# Nanobody edits against an actinomycete metal-binding domain protein

The target is the mycothiol-dependent maleylpyruvate isomerase metal-binding domain-containing protein from Actinomycetes.

Target sequence: MTPELTRLAAELTTVIDDVAAAFGGPADPTLSGELDCDPTTPGHLLCWQYGVRVDHPAAPETTLTTLLPALRRDGWESHDRSTPREQITRFTRDGADFTIHIAGPVTIIGSTRPVPA

Starting nanobody (VHH), numbered sequentially: QVQLQESGGGLVQAGGSLRVSCAASGRTDSILAMAWFRQAPGKEREFLAAMNISEKTYYGDSVRGRFTISRDYAKNSVDLQLDGLRPEDTAVYYCAASSELTLKFNESDFDYWGQGTQVTVSS

In silico complex, binder last:
Amino acid sequence: MTPELTRLAAELTTVIDDVAAAFGGPADPTLSGELDCDPTTPGHLLCWQYGVRVDHPAAPETTLTTLLPALRRDGWESHDRSTPREQITRFTRDGADFTIHIAGPVTIIGSTRPVPA
Amino acid sequence: QVQLQESGGGLVQAGGSLRVSCAASGRTDSILAMAWFRQAPGKEREFLAAMNISEKTYYGDSVRGRFTISRDYAKNSVDLQLDGLRPEDTAVYYCAASSELTLKFNESDFDYWGQGTQVTVSS
Repeated sequence: MTPELTRLAAELTTVIDDVAAAFGGPADPTLSGELDCDPTTPGHLLCWQYGVRVDHPAAPETTLTTLLPALRRDGWESHDRSTPREQITRFTRDGADFTIHIAGPVTIIGSTRPVPA
Repeated sequence: QVQLQESGGGLVQAGGSLRVSCAASGRTDSILAMAWFRQAPGKEREFLAAMNISEKTYYGDSVRGRFTISRDYAKNSVDLQLDGLRPEDTAVYYCAASSELTLKFNESDFDYWGQGTQVTVSS
């Protein structure tokens, strides 16, 4: 990975790990890796993705309510993507994103902003 | 149990466009990613595009720049816009879904499959 992508990956990982810790369980890694995120030209833009799962979250809906003002204070915009069966909140900041999915387990997955390869 | 239903296939002339759609029903809260594959006669299923719960998109190299995956929140569907169609794009197009996240897009990484919709591109 480039130095810029390495720095962005570390920042995103810290945010996601802190969010997972608020849900109270050990977080299990689900994915991490560099990907080609250019929709048209292979090899032009790179992103890094990171995801974790908390299988037995403590009071996940209350935890999310507590997290929202803290994440907004840190510059994250929230976007509701929930269905009747699951709570989905997508957060965006400066081209980076992560999503909290609550459907029994909690899954948190995000991506850095794209950077030149 | 998740059920997937594709729609929007058909016959189109080369250079034309189609939009295929995939609706999911059942235990849709278990779905963390959805994808499109295609299979031409005598060939293996080919990965085309995927979208995960965080709206991140992935494309196979053969279709990058021509096909666009998107979510239609009004229809609650995952769609694939097929542009610049060529006769070699003729295939059955399949929707797939997974309850796990991965950066590998092999057929075996997807738990649920639709019945497929035929796309035929004439010269």

All structures and outcomes here are computed from predictions of the binding interface, not measured.

## Design 1: T102Y

T102Y, in the binder's CDR3, weakens predicted binding, so the starting design remains the current lead. Both threonine and tyrosine only graze target L31, leaving no local explanation. Farther away, binder G65 loses its backbone hydrogen bond with target P39.

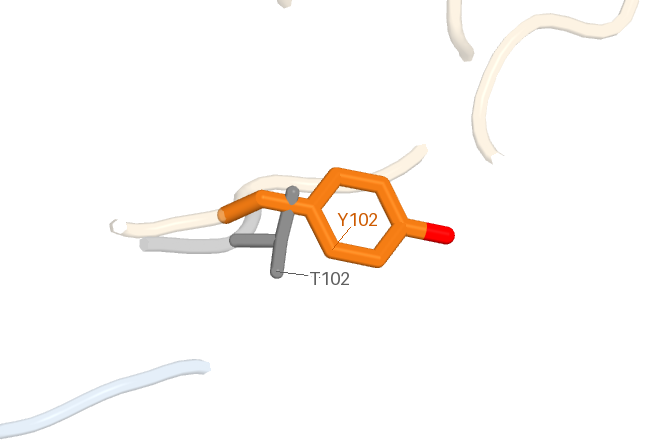
T102Y with no target residue in range; close-ups show old side chains in gray, new ones in orange and target residues in blue. Throughout, dashed lines are the polar contacts of just the one model drawn; some don't hold up in repeat predictions, and the text doesn't count them.

## Design 2: D29K, K56V, L103M

With D29K, K56V and L103M, one in each CDR, the modelled interface deteriorates. K29 loses aspartate's packing against target R85, plausibly through charge repulsion, and V56 cannot keep lysine's hydrogen bond to target S111. M103 adds contact with target L35, but the individual effects cannot be separated.

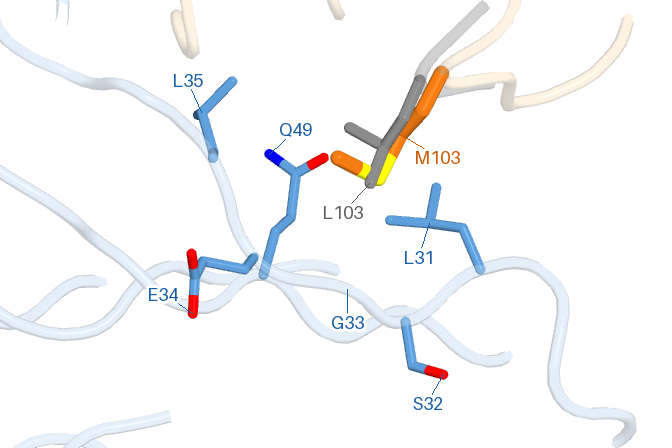
L103M beside target L31, G33, L35 and Q49.

## Design 3: L101G

L101G in CDR3 sends computed binding sharply down. Leucine rests against the hydrophobic target residues L31 and I109, which glycine hardly reaches, and binder L103 also loses target L31. Lost packing and a more flexible loop may both contribute.

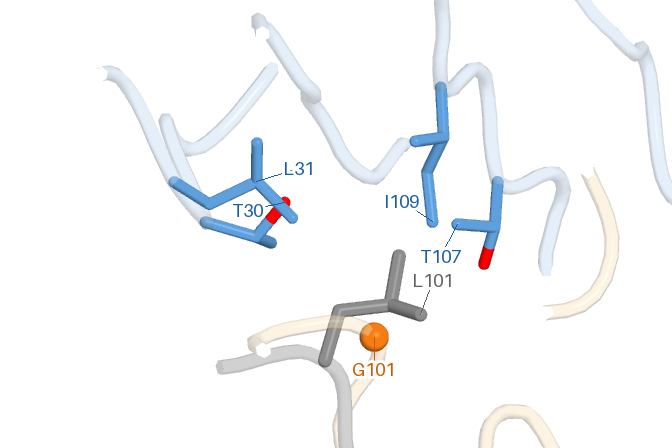
L101G near target T30, L31, T107 and I109.

## Design 4: K56R

K56R in CDR2 leaves predicted binding about the same and is not kept. Arginine retains the hydrogen bond to target S111, gives up packing against target Q49, and adds a salt bridge to target D97 and a hydrogen bond to the target T112 backbone. Extra polar contacts need not bring a net gain.

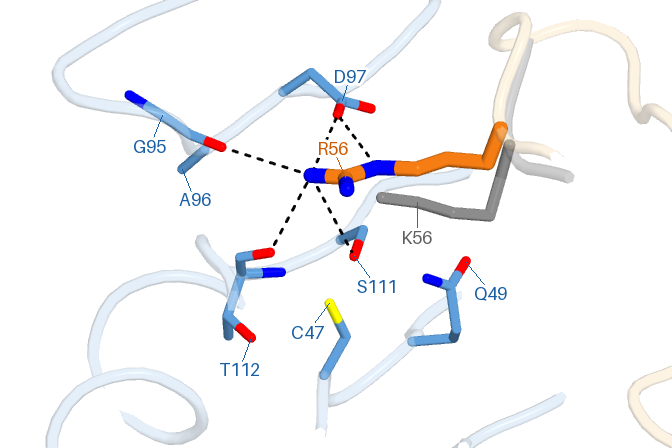
K56R among target Q49, D97, S111 and T112.

## Design 5: G26L

G26L in CDR1 is predicted to destabilize the complex greatly. Where glycine only brushes target R85, the leucine backbone hydrogen-bonds to it, but binder D29 loses its packing against target R85 and E86. This suggests that replacing glycine reshapes the loop.

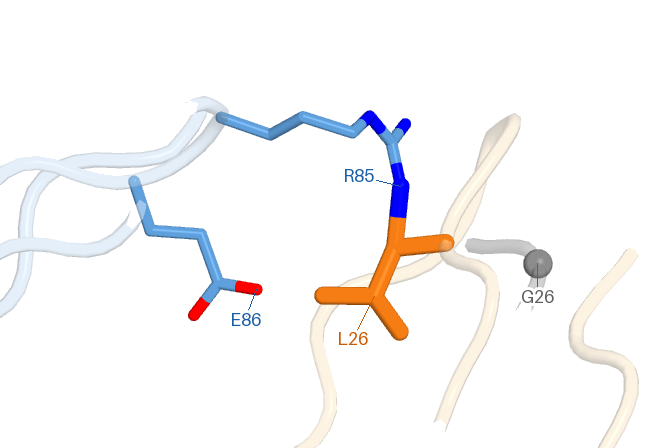
G26L with target R85 and E86.

## Design 6: L101D

L101D underperforms the current lead in silico. Aspartate hydrogen-bonds to target T30 and stays against target I109, but both it and binder L103 lose packing with target L31. A charge may be costly beside this hydrophobic patch.

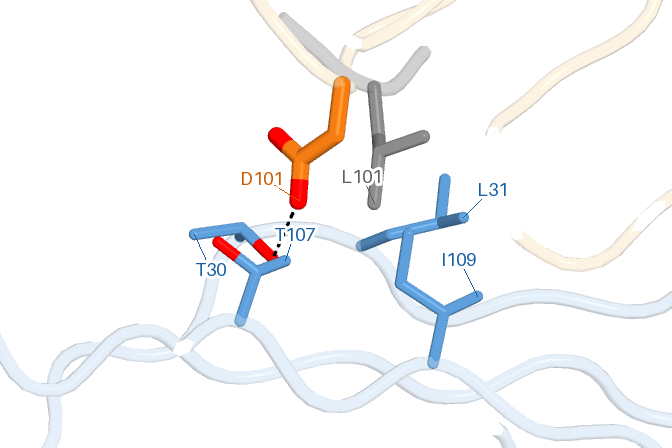
L101D beside target T30, L31, T107 and I109.

## Design 7: K56R, L101S, T102Y

Together, K56R, L101S and T102Y improve the modelled interface, and this design becomes the current lead. R56 keeps the hydrogen bond to target S111 and packs against target L35 instead of Q49. S101 gives up leucine's packing, and Y102 stays peripheral. Nearby, binder S54 gains contact with target I109, and binder L103 shifts from target L31 to S32. Neither K56R nor T102Y helps alone, which points to the serine or to the combination.

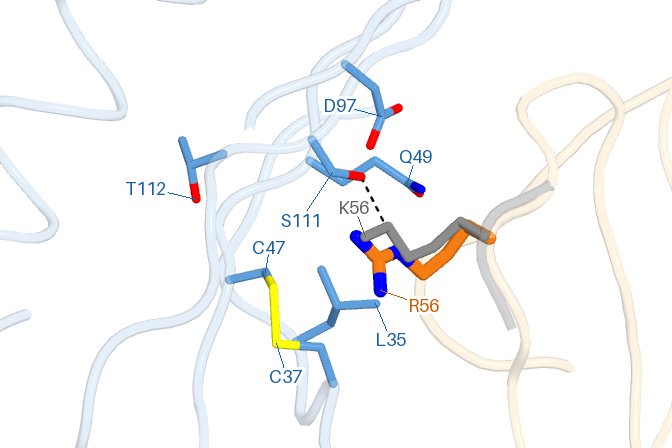
K56R among target L35, Q49, D97 and S111.

## Design 8: G26E, E55Q, R56K

Predicted binding is far weaker with G26E, E55Q and R56K. The variant cannot be placed reliably on the target, so its contacts are unknown. E55Q removes the CDR2 charge that pairs with target R81 and R90, a plausible cost, though the other edits may also matter.

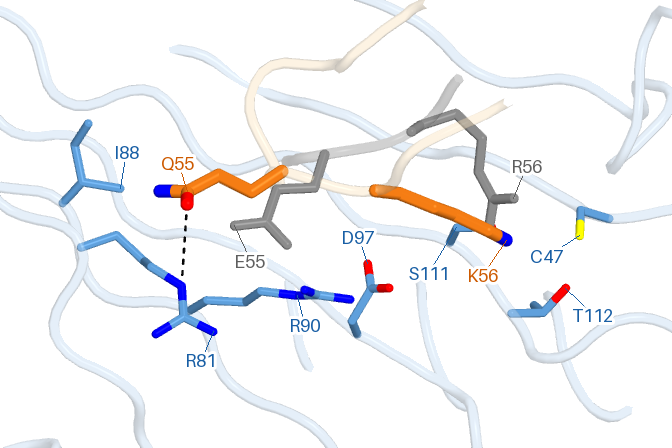
R56K and E55Q with target R81, R90, D97 and S111.

## Design 9: S101L

Restoring leucine through S101L makes computed binding fall steeply. Packing against target L31 and I109 returns, but binder S54 loses target I109 and binder R64 loses its salt bridge to target D36. This reversal shows that serine matters alongside R56 and Y102, perhaps by leaving room for neighbouring residues to settle.

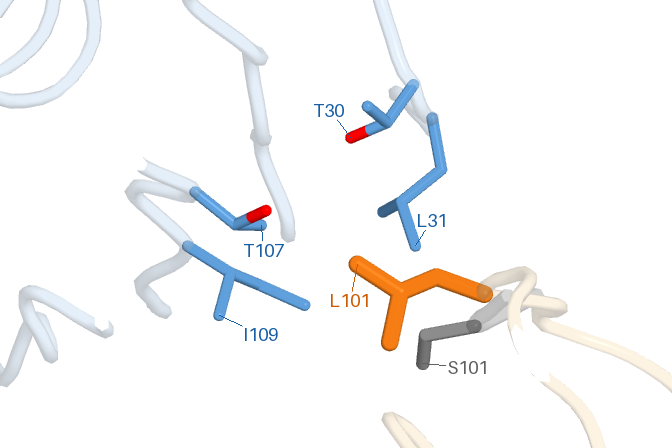
S101L near target T30, L31, T107 and I109.

## Design 10: G26Y, R56I, L103H

The design carrying G26Y, R56I and L103H underperforms by a wide margin in silico. No dependable binding arrangement emerges. Isoleucine cannot supply R56's hydrogen bond to target S111, and histidine replaces a leucine fitted against target S32, G33 and Q49, but no single edit can be blamed.

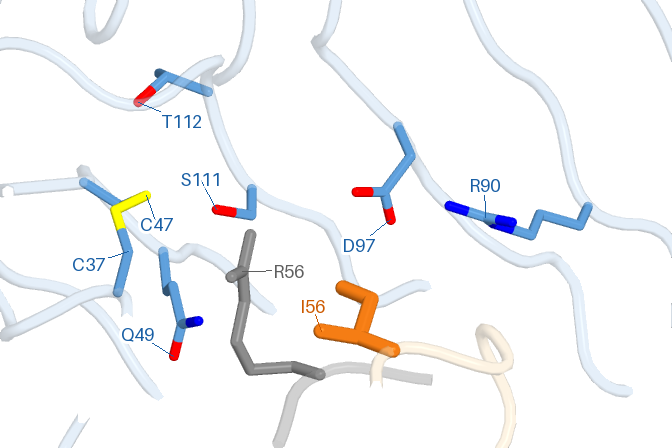
R56I with target Q49, R90, D97 and S111.

## Design 11: D29L

D29L in CDR1 makes predicted binding much weaker. Aspartate lies against target R85 and E86, whereas the leucine variant has no trustworthy placement. A hydrophobic side chain probably suits this charged loop poorly.

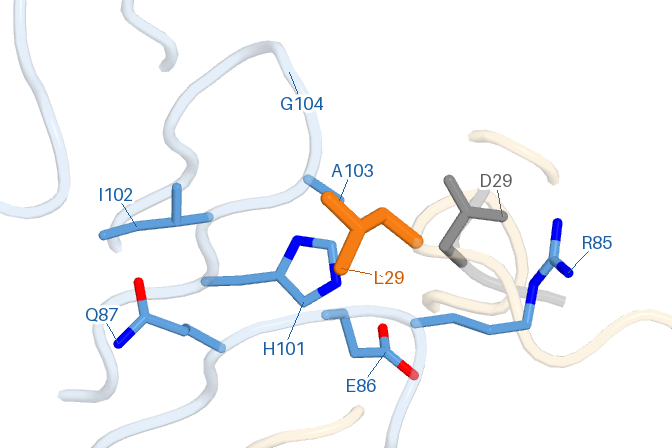
D29L laid onto the current lead's pose, near target R85, E86, H101 and A103.

## Design 12: D29E

D29E raises computed binding and joins the current lead. Glutamate keeps the packing against target R85 and E86, and adds a salt bridge to R85, contact with target A103 and a backbone hydrogen bond to target H101. Its extra methylene appears to give the same negative charge a more useful reach.

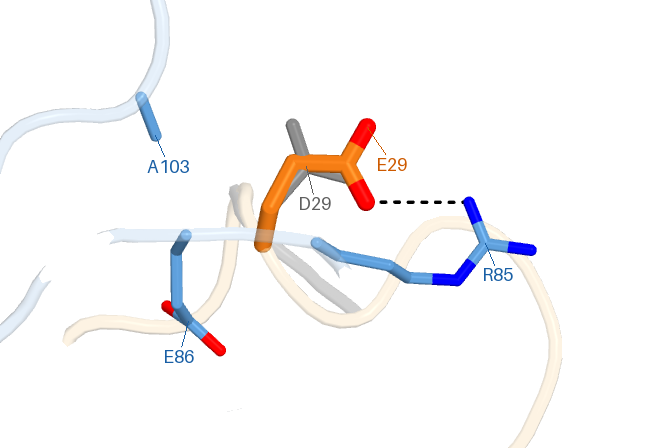
D29E beside target R85, E86 and A103.

## Design 13: S54D, R56F, Y102T

The modelled interface deteriorates severely with S54D, R56F and Y102T. D54 loses serine's backbone hydrogen bond to target R90 and brings a negative charge near target D97. F56 packs against target L35 and C37 but lacks the current lead's salt bridge to D97 and hydrogen bond to target S111. T102 remains peripheral. A poorer charge balance around D97 is a likely contributor.

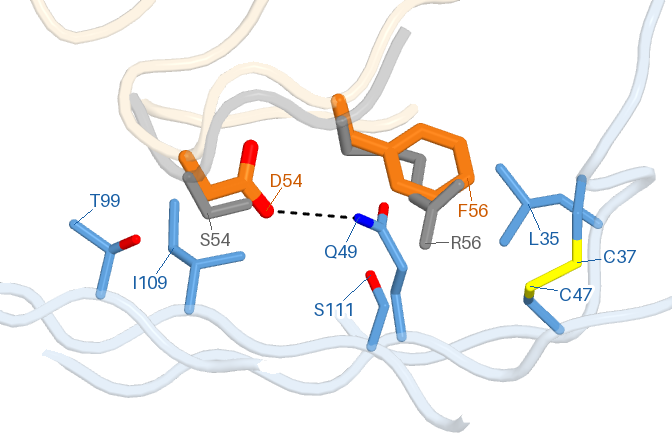
R56F and S54D with target L35, C37, Q49, I109 and S111.

## Design 14: G26L

G26L, now in a design carrying E29, lowers computed binding substantially. Glycine's backbone hydrogen bond to target R85 disappears, and leucine finds no lasting contact. Binder R27 gains a salt bridge to target E86, but binder E29 loses its hold on target R85 and E86. Both G26L designs thus disturb position 29.

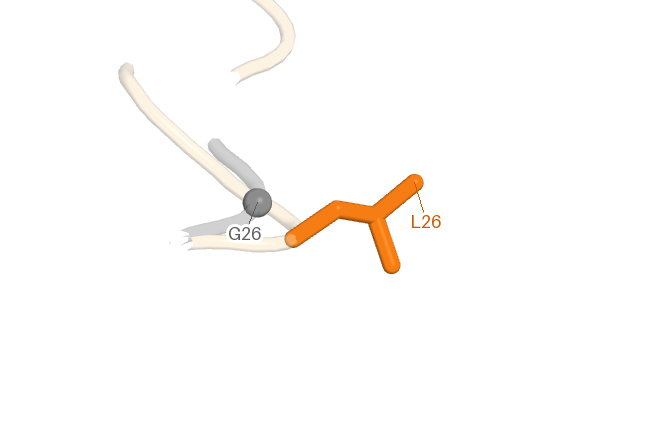
G26L, with no target residue close enough to draw.

## Design 15: S54G, E55L, Y59N

The CDR2 edits S54G, E55L and Y59N are predicted to destabilize the complex severely. In the current lead, S54 contacts target R90 and I109, E55 pairs with target R81 and R90, and Y59 rests on target P39. The variant's placement is too uncertain to show what survives, although leucine cannot form those salt bridges.

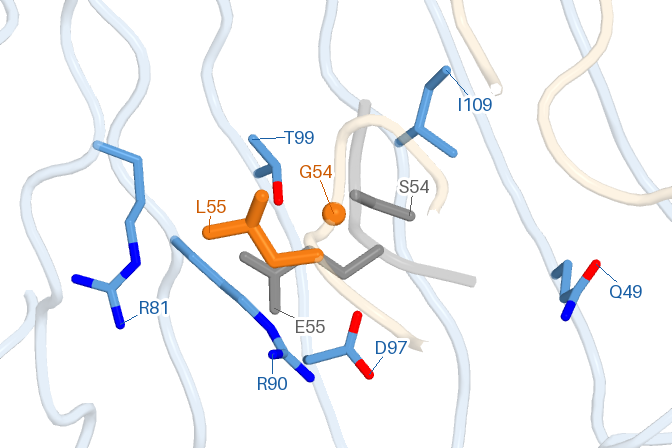
S54G and E55L with target R81, R90, D97 and I109.

## Design 16: R27W

With R27W in CDR1, predicted binding is far weaker. Neither side chain does more than skim target R85, yet binder E29 loses its salt bridge to that residue and its packing against target R85 and E86. The effect seems indirect, through the shape of the loop.

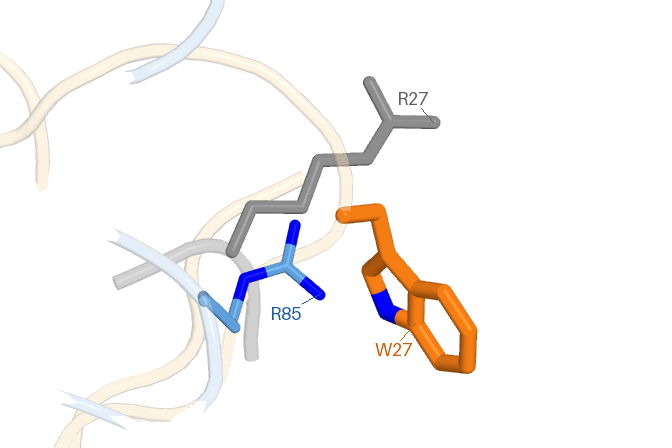
R27W near target R85.

## Design 17: E55D

E55D underperforms the current lead in silico. Glutamate forms salt bridges to both target R81 and R90, while aspartate keeps only R81. Binder S54 also loses its bond to R90, and binder R56 its salt bridge to target D97. With charge unchanged, the shorter reach is the likely cause.

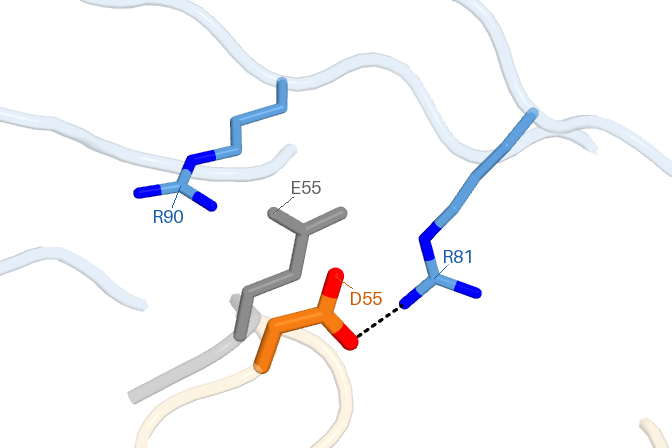
E55D with target R81 and R90.

## Design 18: T28Y

T28Y in CDR1 is predicted to stabilize the complex and enters the current lead. Threonine scarcely meets target R85 and E86, whereas tyrosine packs against both and against target T83, to which it also hydrogen-bonds. A broad ring with a polar tip appears well suited to this loop.

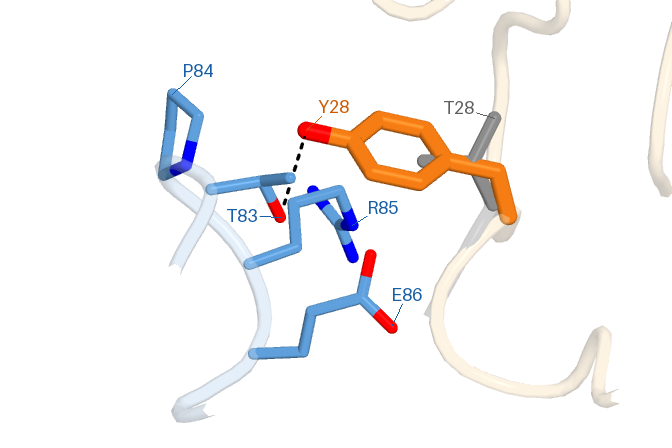
T28Y beside target T83, P84, R85 and E86.

## Design 19: L103V

Computed binding drops sharply with L103V in CDR3, so the current lead stands. Leucine lies against target S32, G33 and Q49, while valine keeps only a glancing contact with Q49. The shorter side chain probably cannot reach the strand surface left open by the target's glycine.

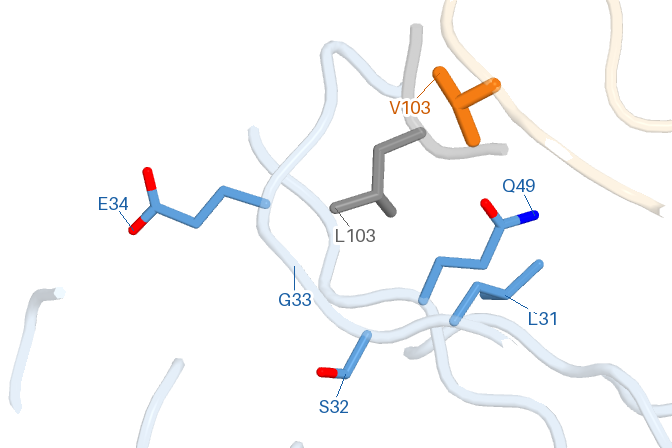
L103V near target L31, S32, G33, E34 and Q49.

## Final design

The best design carries T28Y, D29E, K56R, L101S and T102Y, and it far outperforms the start in silico, with a confidently predicted interface.

Final sequence: QVQLQESGGGLVQAGGSLRVSCAASGRYESILAMAWFRQAPGKEREFLAAMNISERTYYGDSVRGRFTISRDYAKNSVDLQLDGLRPEDTAVYYCAASSESYLKFNESDFDYWGQGTQVTVSS

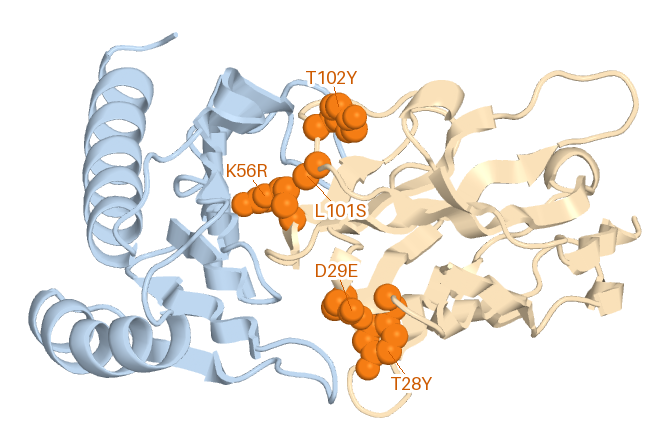
The final complex, with the target in pale blue, the binder in pale orange and side chains that differ from the start as orange spheres.

## What the target wants from a binder

In CDR1, the predictions favor tyrosine at 28 and glutamate at 29 against the target loop from T83 to E86. They also favor keeping G26 and R27, where bulky hydrophobic replacements disrupt position 29's contacts.

In CDR2, they favor long, complementary charges: E55 spanning target R81 and R90, and R56 reaching target D97 and S111, although K56R alone is neutral. An acid at 54 is suspect, but is tested only alongside other edits. Binder L32, I53, Y58, R64 and Y73 also carry the interface and are never varied.

In CDR3, the predictions favor leucine at 103 and, together with R56 and Y102, a small neutral serine at 101. Glycine and aspartate at 101 both set the starting design back. Other edits to avoid are shortening E55 or L103 and placing leucine at 29.